Target, a CYTH domain-containing protein from Chloroflexota: MIRIRKTYTGVNPELLYAEIRDFTLKQGAVRGEDKLETYTLPDQSADFITRGTLTFNVKGEPGKESLRVHIVGSARGETKLMLDADEAHFPQEKLNAIQEDLDFIFGSYEAEG

Starting nanobody, numbered sequentially: QVQLQESGGGLVQPGGSLRLSCAASGGTSSISLESWVRQAPGEGREWVSSIDVELDFPFYADSVKGRFTIARDNVKNTLYLLMDSLKSDDTAVYYCAKTDLGEGGRAETHWGQGTQVTVSS

Modelled complex:
């Protein structure tokens, strides 16, 4: 299993979610679970943390996951990304292509994470 | 039901360090946000830090970024706040909170009783 973590500053988590889904589908990935949730911060602020989950399945095998994506963050602060790829079913070259697309669109917002 | 107990507060000089602990008992939700929130005398509650427990993703208020570290010990089911470079403005009661996503409804937040931190020369 390959795990990739990235941190962005000032990136809308819903936008990152939509873009990485499109980048991944462009590589021929089979769509699995698709979920967005919002945590309200536990104070009087109107601030939110958005949590997104995307999964992609092995072709012809529903429920057998080849890639899992987690996104957590806010547009006002940091947005964190985690990619978990099954090397046996998700080729490294496709994972590299997705990362190249991410760097092209969001690379200038990447922070040390 | 979830019960939360803070400890580790005290009196410290400016520039000093403290570690706050929040021991949790009850529920075992894997999808939760665990947080530290503080309240200074005469002020409203101020969010300090949160961690997405499943993903181990920490988040910090700008006022504490670089000075405070949120961490979790999954074996002890305990949340920590490591506070360094403390300032007088950090004087407050510090509460831990656990926000669970409830199925089909609003997230439910459980609060501890608080621990006093006083930064004074």
């Amino acid at each position: 299993m390959i795990r990739i973590r990235k941190t962005y500053t000032g990136v809308n988590p819903e936008l990152l979610y939509a873009e990485i889904r499109d980048f991944t589908l462009k590589q021929g990935a089979v769509r699995g679970e698709d979920k967005l949730e919002t945590y309200t911060l536990p104070d009087q602020s109107a601030d939110f943390i958005t949590r997104g989950t995307l999964t992609f399945n092995v072709k012809g095998e529903p429920g057998k996951e080849s890639l899992r994506v987690h996104i957590v963050g806010s547009a006002r602060g940091e947005t964190k990304l985690m990619l978990d790829a099954d090397e046996a079913h998700f080729p490294q070259e496709k994972l590299n292509a997705i990362q190249e697309d991410l760097d092209f669109i969001f690379g200038s917002y990447e922070a040390e994470g | 039901q979830v019960q939360l107990q803070e400890s580790g507060g005290g009196l410290v000089q400016p520039g000093g360090s403290l570690r706050l602990s929040c021991a949790a008992s009850g529920g075992t939700s894997s999808i939760s946000l665990e947080s530290w929130v503080r309240q200074a005398p005469g002020e409203g509650r101020e969010w300090v830090s949160s961690i997405d427990v499943e993903l181990d993703f920490p988040f910090y208020a700008d006022s504490v970024k670089g000075r405070f570290t949120i961490a979790r010990d999954n074996v002890k089911n305990t949340l920590y706040l490591l506070m360094d470079s403390l300032k007088s403005d950090d004087t407050a009661v510090y509460y831990c909170a656990k926000t669970d996503l409830g199925e089909g409804g609003r997230a439910e937040t459980h609060w501890g009783q608080g621990t006093q931190v006083t930064v004074s020369s």

Nothing was measured in the laboratory; all structures and effects on binding are a model's predictions.

## Step 1: L33V and F59T

With L33V and F59T, the nanobody ranked far worse than the starting design. In CDR1, L33 had rested against target Y39 and I49, while F59 in CDR2 had covered target I49, V72, G73 and K80. The mutant could not be placed reliably, perhaps because smaller side chains covered these strands poorly.

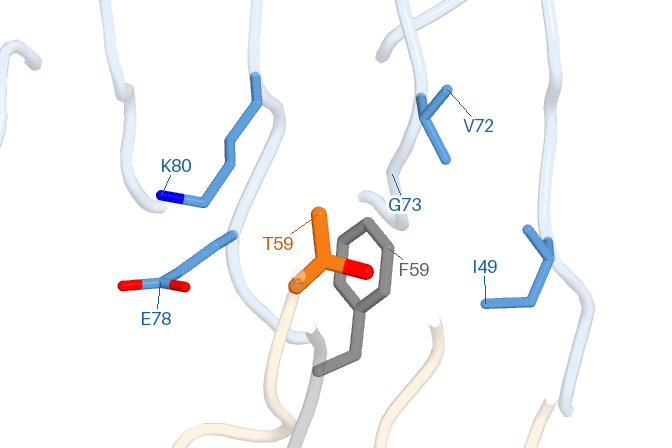
Binder F59T, with the old side chain gray, the new one orange, and target I49, V72, G73 and K80 blue. Throughout, dashed lines are the polar contacts of just the one model drawn; the discussion ignores those that don't recur across predictions.

## Step 2: I31V and L55V

The pair I31V and L55V came out behind in the prediction. Binder position 31 stayed marginal to the interface. In CDR2, L55 had packed against target R51 and H70 and formed a backbone hydrogen bond to R5. Valine kept only H70 and added M82. New packing by binder D52 and E54 apparently did not compensate.

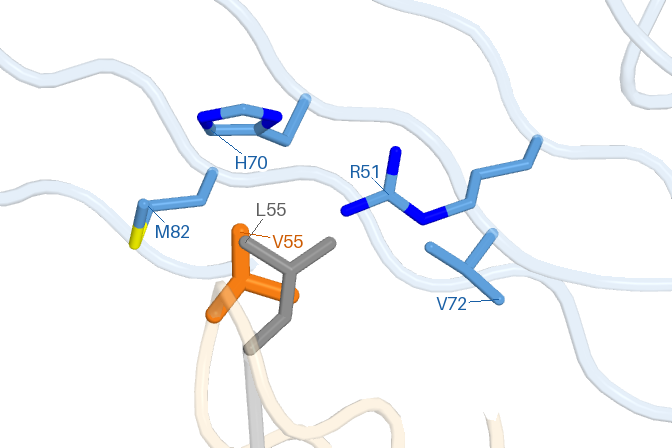
Binder L55V beside target R51, H70, V72 and M82.

## Step 3: D56Q and F59S

D56Q with F59S gave a far poorer predicted binder, with no dependable pose. Binder D56 had only grazed target R5, so the likelier cause was exchanging the F59 ring, over hydrophobic target I49 and V72, for a small polar group.

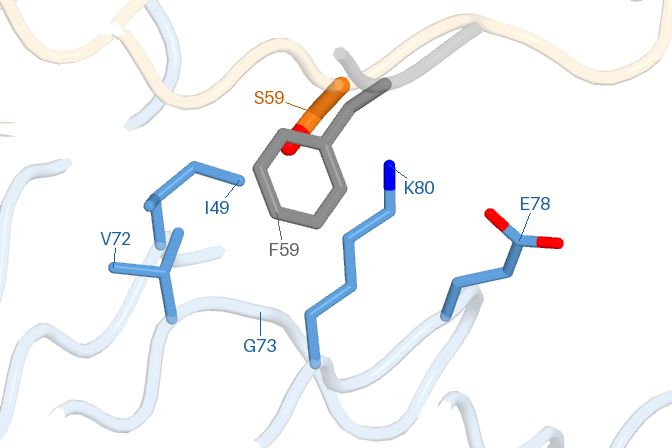
Binder F59S with target I49, V72, G73 and K80.

## Step 4: D52E and L55T

By the model, D52E and L55T made binding less likely. The longer E52 preserved the salt bridge to target R51 and packed against R51 and V72. T55, branched at its β-carbon like valine, traded target R51 for M82, and framework W47 lost its backbone hydrogen bond to target D43.

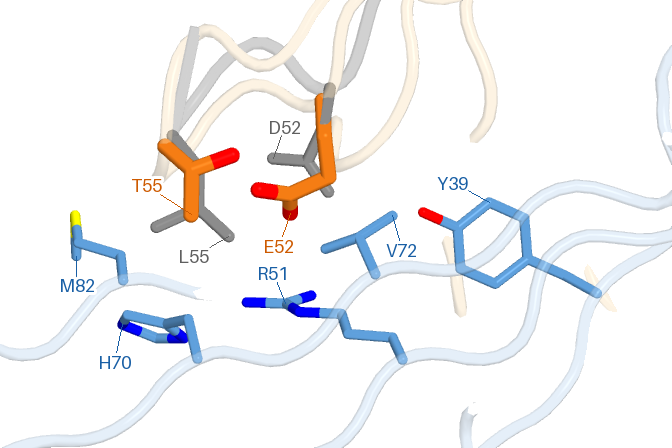
Binder L55T and D52E near target R51, H70, V72 and M82.

## Step 5: L101I and T109S

The CDR3 mutations L101I and T109S ranked far worse. L101 had lain against target E37 and Y39, whereas T109 had merely brushed P42. No credible complex emerged, and the old contacts did not explain so large an effect from conservative changes.

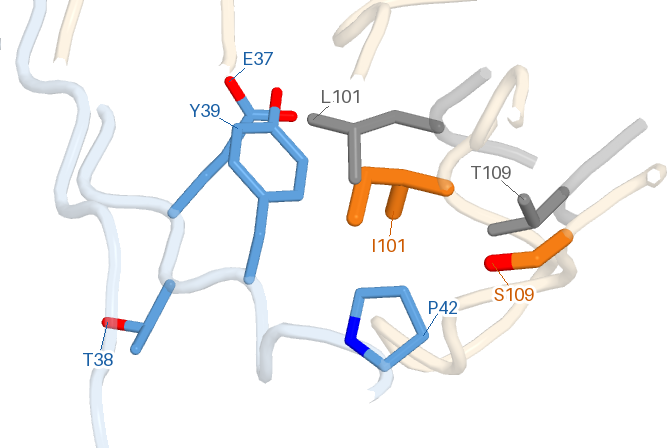
Binder L101I and T109S with target E37, Y39 and P42.

## Step 6: E54P and D56E

Combining E54P and D56E left the design far behind in the prediction, its placement uncertain. Proline removed the charge that had paired with target R51 and may also have distorted CDR2. Binder D56 had offered little contact to lose.

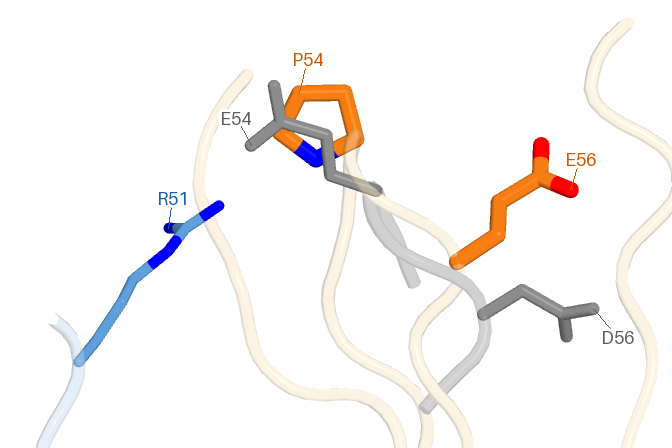
Binder E54P and D56E near target R51.

## Step 7: E54D and A97V

The E54D and A97V variant was much less likely to bind, by the model, which found no convincing pose. The shorter aspartate may have struggled to reach target R51, or valine may have crowded target P42, where A97 of CDR3 had fitted.

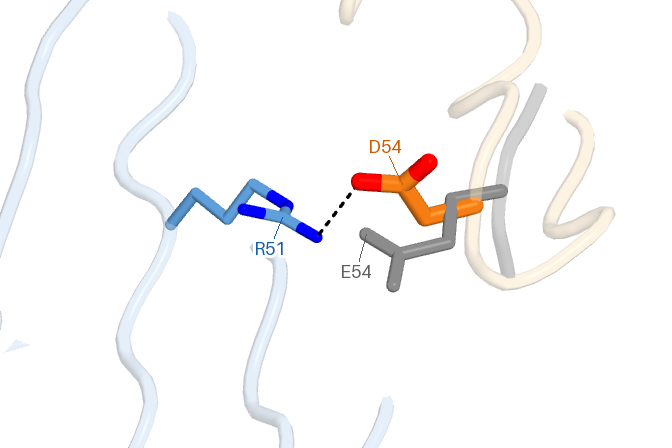
Binder E54D beside target R51.

## Step 8: D52G and L101V

A far poorer predicted binder resulted from D52G and L101V. Glycine removed an acid that had paired with target R51, and valine shortened the side chain against target E37 and Y39. Either could account for the absence of a trustworthy complex.

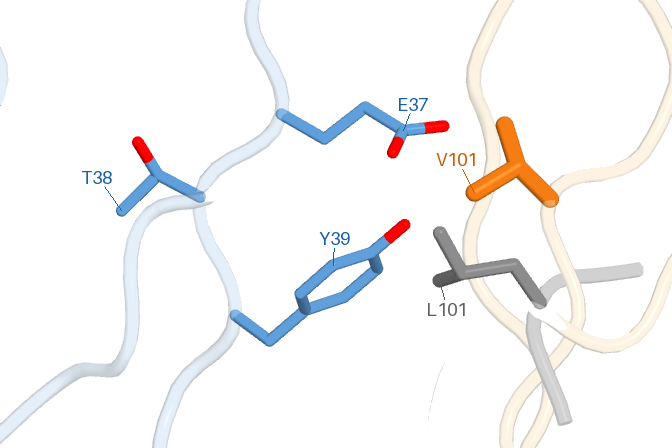
Binder L101V with target E37, T38 and Y39.

## Step 9: L55E and F57D

L55E and F57D ranked far worse, leaving no reliable pose. F57 in CDR2 had nestled among target R5, V72, K80, L81 and M82, with L55 nearby against target R51 and H70. Burying two carboxylates there was probably costly, despite the neighboring positive charges.

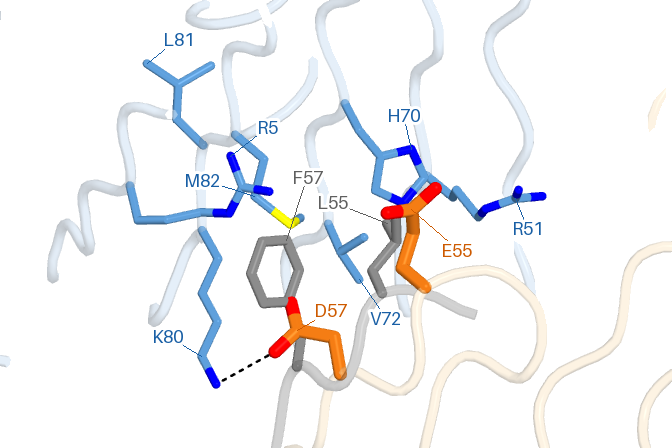
Binder F57D and L55E among target R5, H70, V72, K80 and M82.

## Step 10: L55I and P58Y

The prediction put L55I with P58Y behind the running best. Isoleucine retained target R5 and H70 but exchanged R51 for V72 and M82. Y58 scarcely reached target K80, against which proline had packed, and binder F59 lost target I49, suggesting a less well seated CDR2.

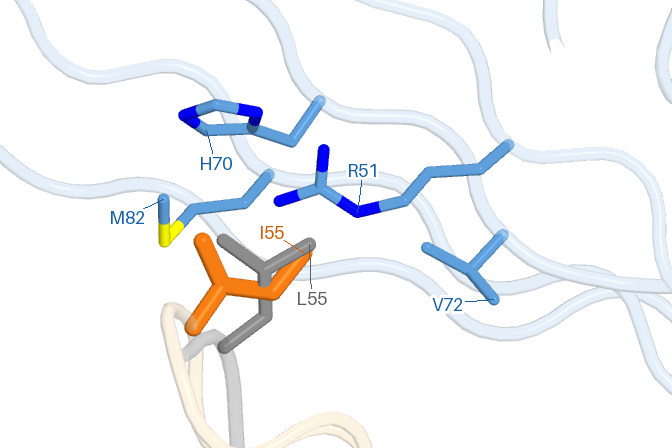
Binder L55I beside target R51, H70, V72 and M82.

## Step 11: S32V and T109F

S32V and T109F produced a poorer predicted binder. Both positions had been peripheral. V32 now packed against target Y39 and R51, with a backbone hydrogen bond to the latter, and F109 met target loop residues L41 and P42. These added contacts left the decline unexplained.

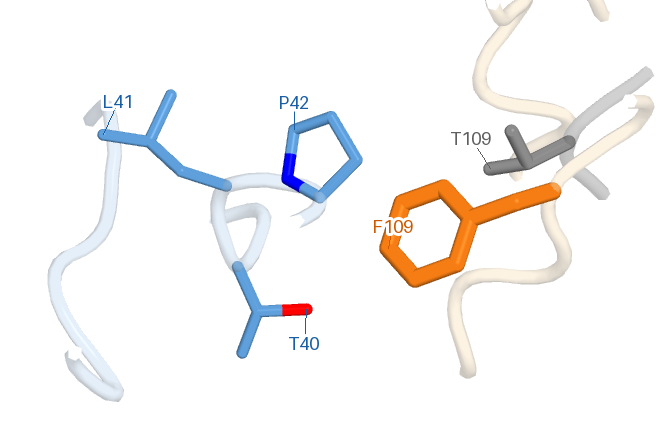
Binder T109F with target T40, L41 and P42.

## Step 12: L55I and L101I

Together, L55I and L101I ranked far worse and could not be positioned with confidence. The leucines had contacted target R51 and H70, and E37 and Y39, respectively. Since isoleucine is similarly large and hydrophobic, side-chain shape probably mattered at one or both sites.

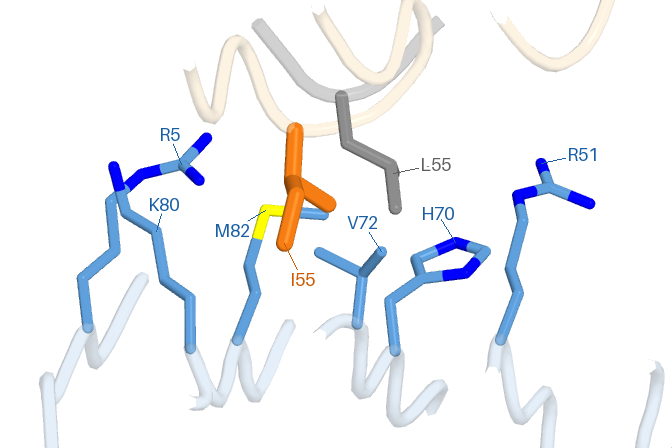
Binder L55I amid target R5, R51, H70 and M82.

## Step 13: I31N and T99L

I31N and T99L came out ahead in the prediction, replacing the starting design as the running best. N31 formed a hydrogen bond to target R51, which isoleucine had only skimmed. In CDR3, L99 leaned on target Y39, where threonine had lacked a steady partner. An amide suits arginine and leucine suits an aromatic face, so either may have helped. The pose also shifted: framework R45 met target D43, while W47 gained target I49 and S74 but lost its hydrogen bond to D43.

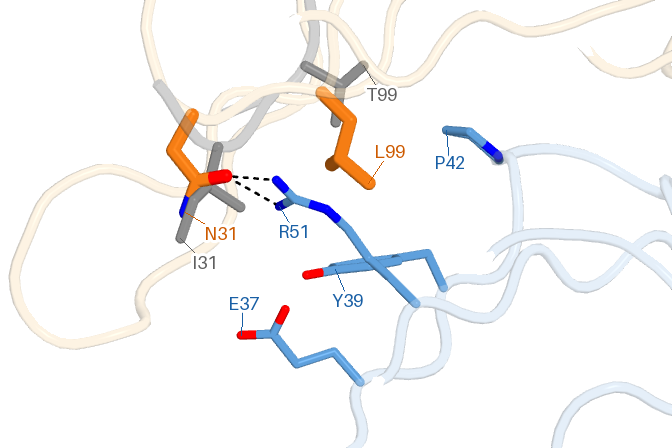
Binder I31N and T99L near target Y39 and R51.

## Step 14: P58I and L101Y

Adding P58I and L101Y yielded a better predicted binder, and both were carried forward. I58 kept a backbone hydrogen bond to target K80, and Y101 packed against target Y39 and R51, as leucine had in the running best. A ring may stack better against those flat groups, although neither mutation was tested alone. The pose moved again, with binder F57 gaining target H70 and L81, and binder L33 losing target Y39, among other changes.

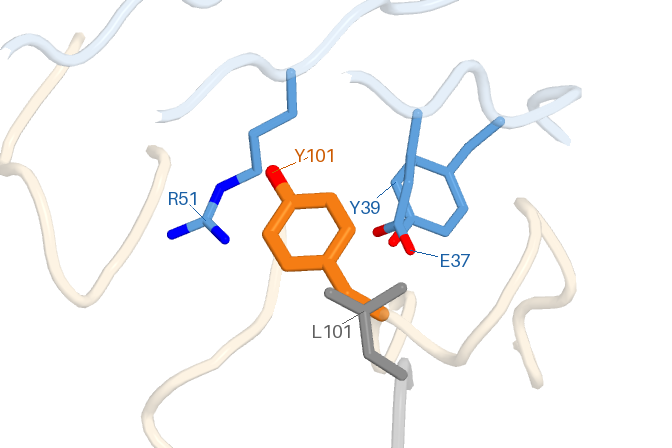
Binder L101Y with target E37, Y39 and R51.

## Step 15: N31Q and Y101W

N31Q and Y101W ranked about level with the running best and were not retained. Glutamine gave up the hydrogen bond to target R51, while tryptophan kept target Y39 and R51 and extended to I49. These and other gains and losses may have cancelled out.

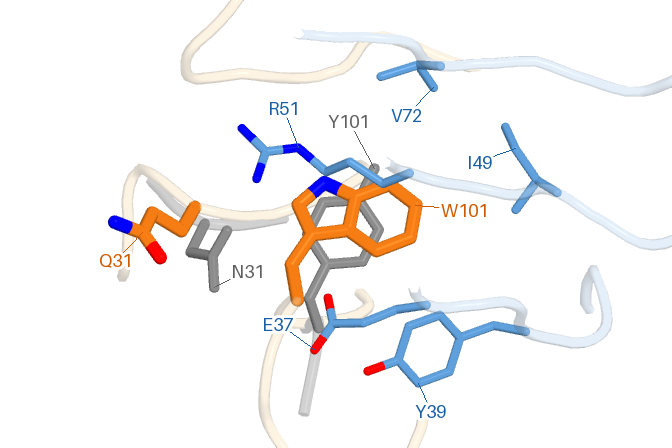
Binder Y101W and N31Q near target Y39, I49 and R51.

## Step 16: L55I and G105F

Binding became less likely, by the model, with L55I and G105F. Isoleucine kept leucine's contacts and added target M82, but binder I58 lost its hydrogen bond to target K80. In CDR3, G105 had lightly touched target E37, T38 and Y39, whereas phenylalanine found no stable partner. Branching at 55 or reduced loop flexibility could have been responsible.

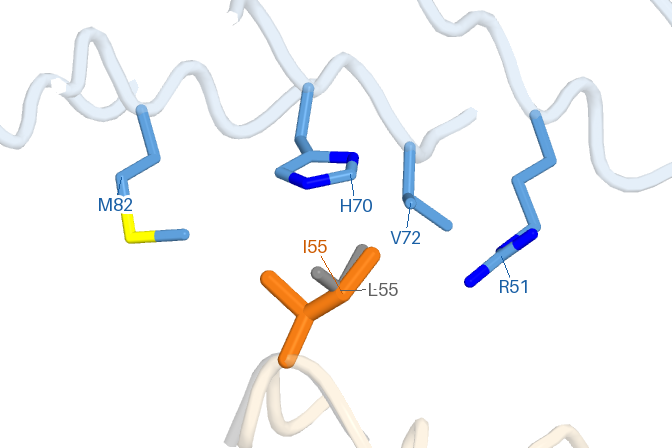
Binder L55I with target R51, H70, V72 and M82.

## Step 17: G104E and E108F

The CDR3 pair G104E and E108F ranked better and became the running best. E104 lost glycine's backbone hydrogen bond to target E37, but F108 covered target L41 and P42, where glutamate had made no lasting contact. Framework V37, R45 and W47 also gained contacts with that loop, although CDR2 lost several elsewhere. Better burial of the hydrophobic loop was a plausible explanation, though the two mutations were not separated.

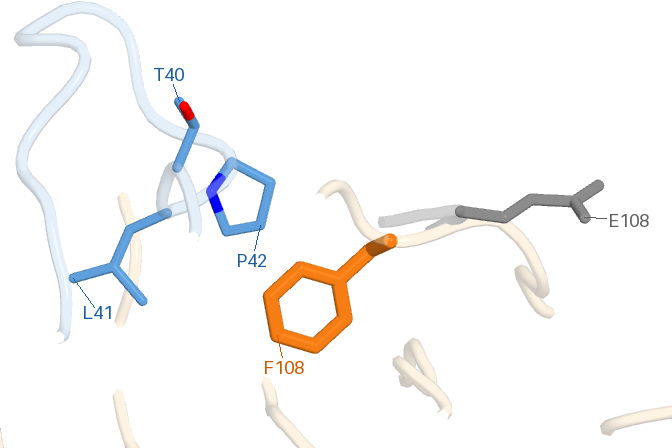
Binder E108F beside target T40, L41 and P42.

## What the predictions favored

The overall best design carried I31N, P58I, T99L, L101Y, G104E and E108F. It ranked far better than the start and had a confidently predicted interface.

Final sequence: QVQLQESGGGLVQPGGSLRLSCAASGGTSSNSLESWVRQAPGEGREWVSSIDVELDFIFYADSVKGRFTIARDNVKNTLYLLMDSLKSDDTAVYYCAKLDYGEEGRAFTHWGQGTQVTVSS

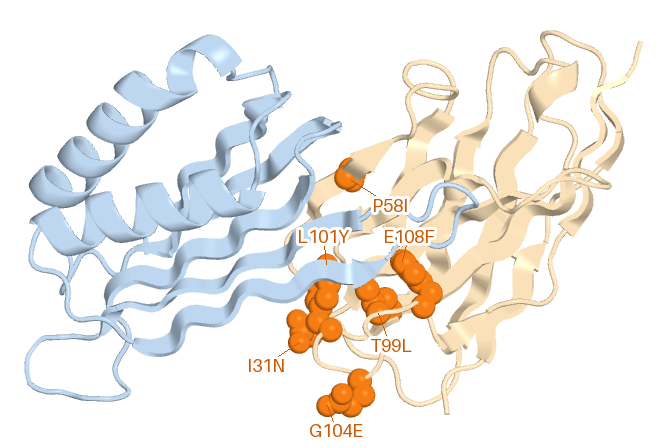
The final complex, with the target pale blue, the binder pale orange, and side chains differing from the start as orange spheres.

The predictions favored aromatic binder residues at 57 and 59 over the target strands around V72 and K80, with leucine at 55 against target H70. Target R51 was met by an acid at binder 52 and an amide at 31. Target Y39 was covered by leucine at binder 99 and a ring at 101, while binder R106 paired with target E37. The target's L41 and P42 were enclosed by hydrophobic binder V37, W47, F108 and W111.

The predictions disfavored designs with small polar residues at binder 59, acids at 55 and 57, β-branched residues at 55 or 101, or replacements of D52 or E54. Because all mutations came in pairs, these positional preferences remained inferences, and extra contacts alone did not ensure a better predicted binder.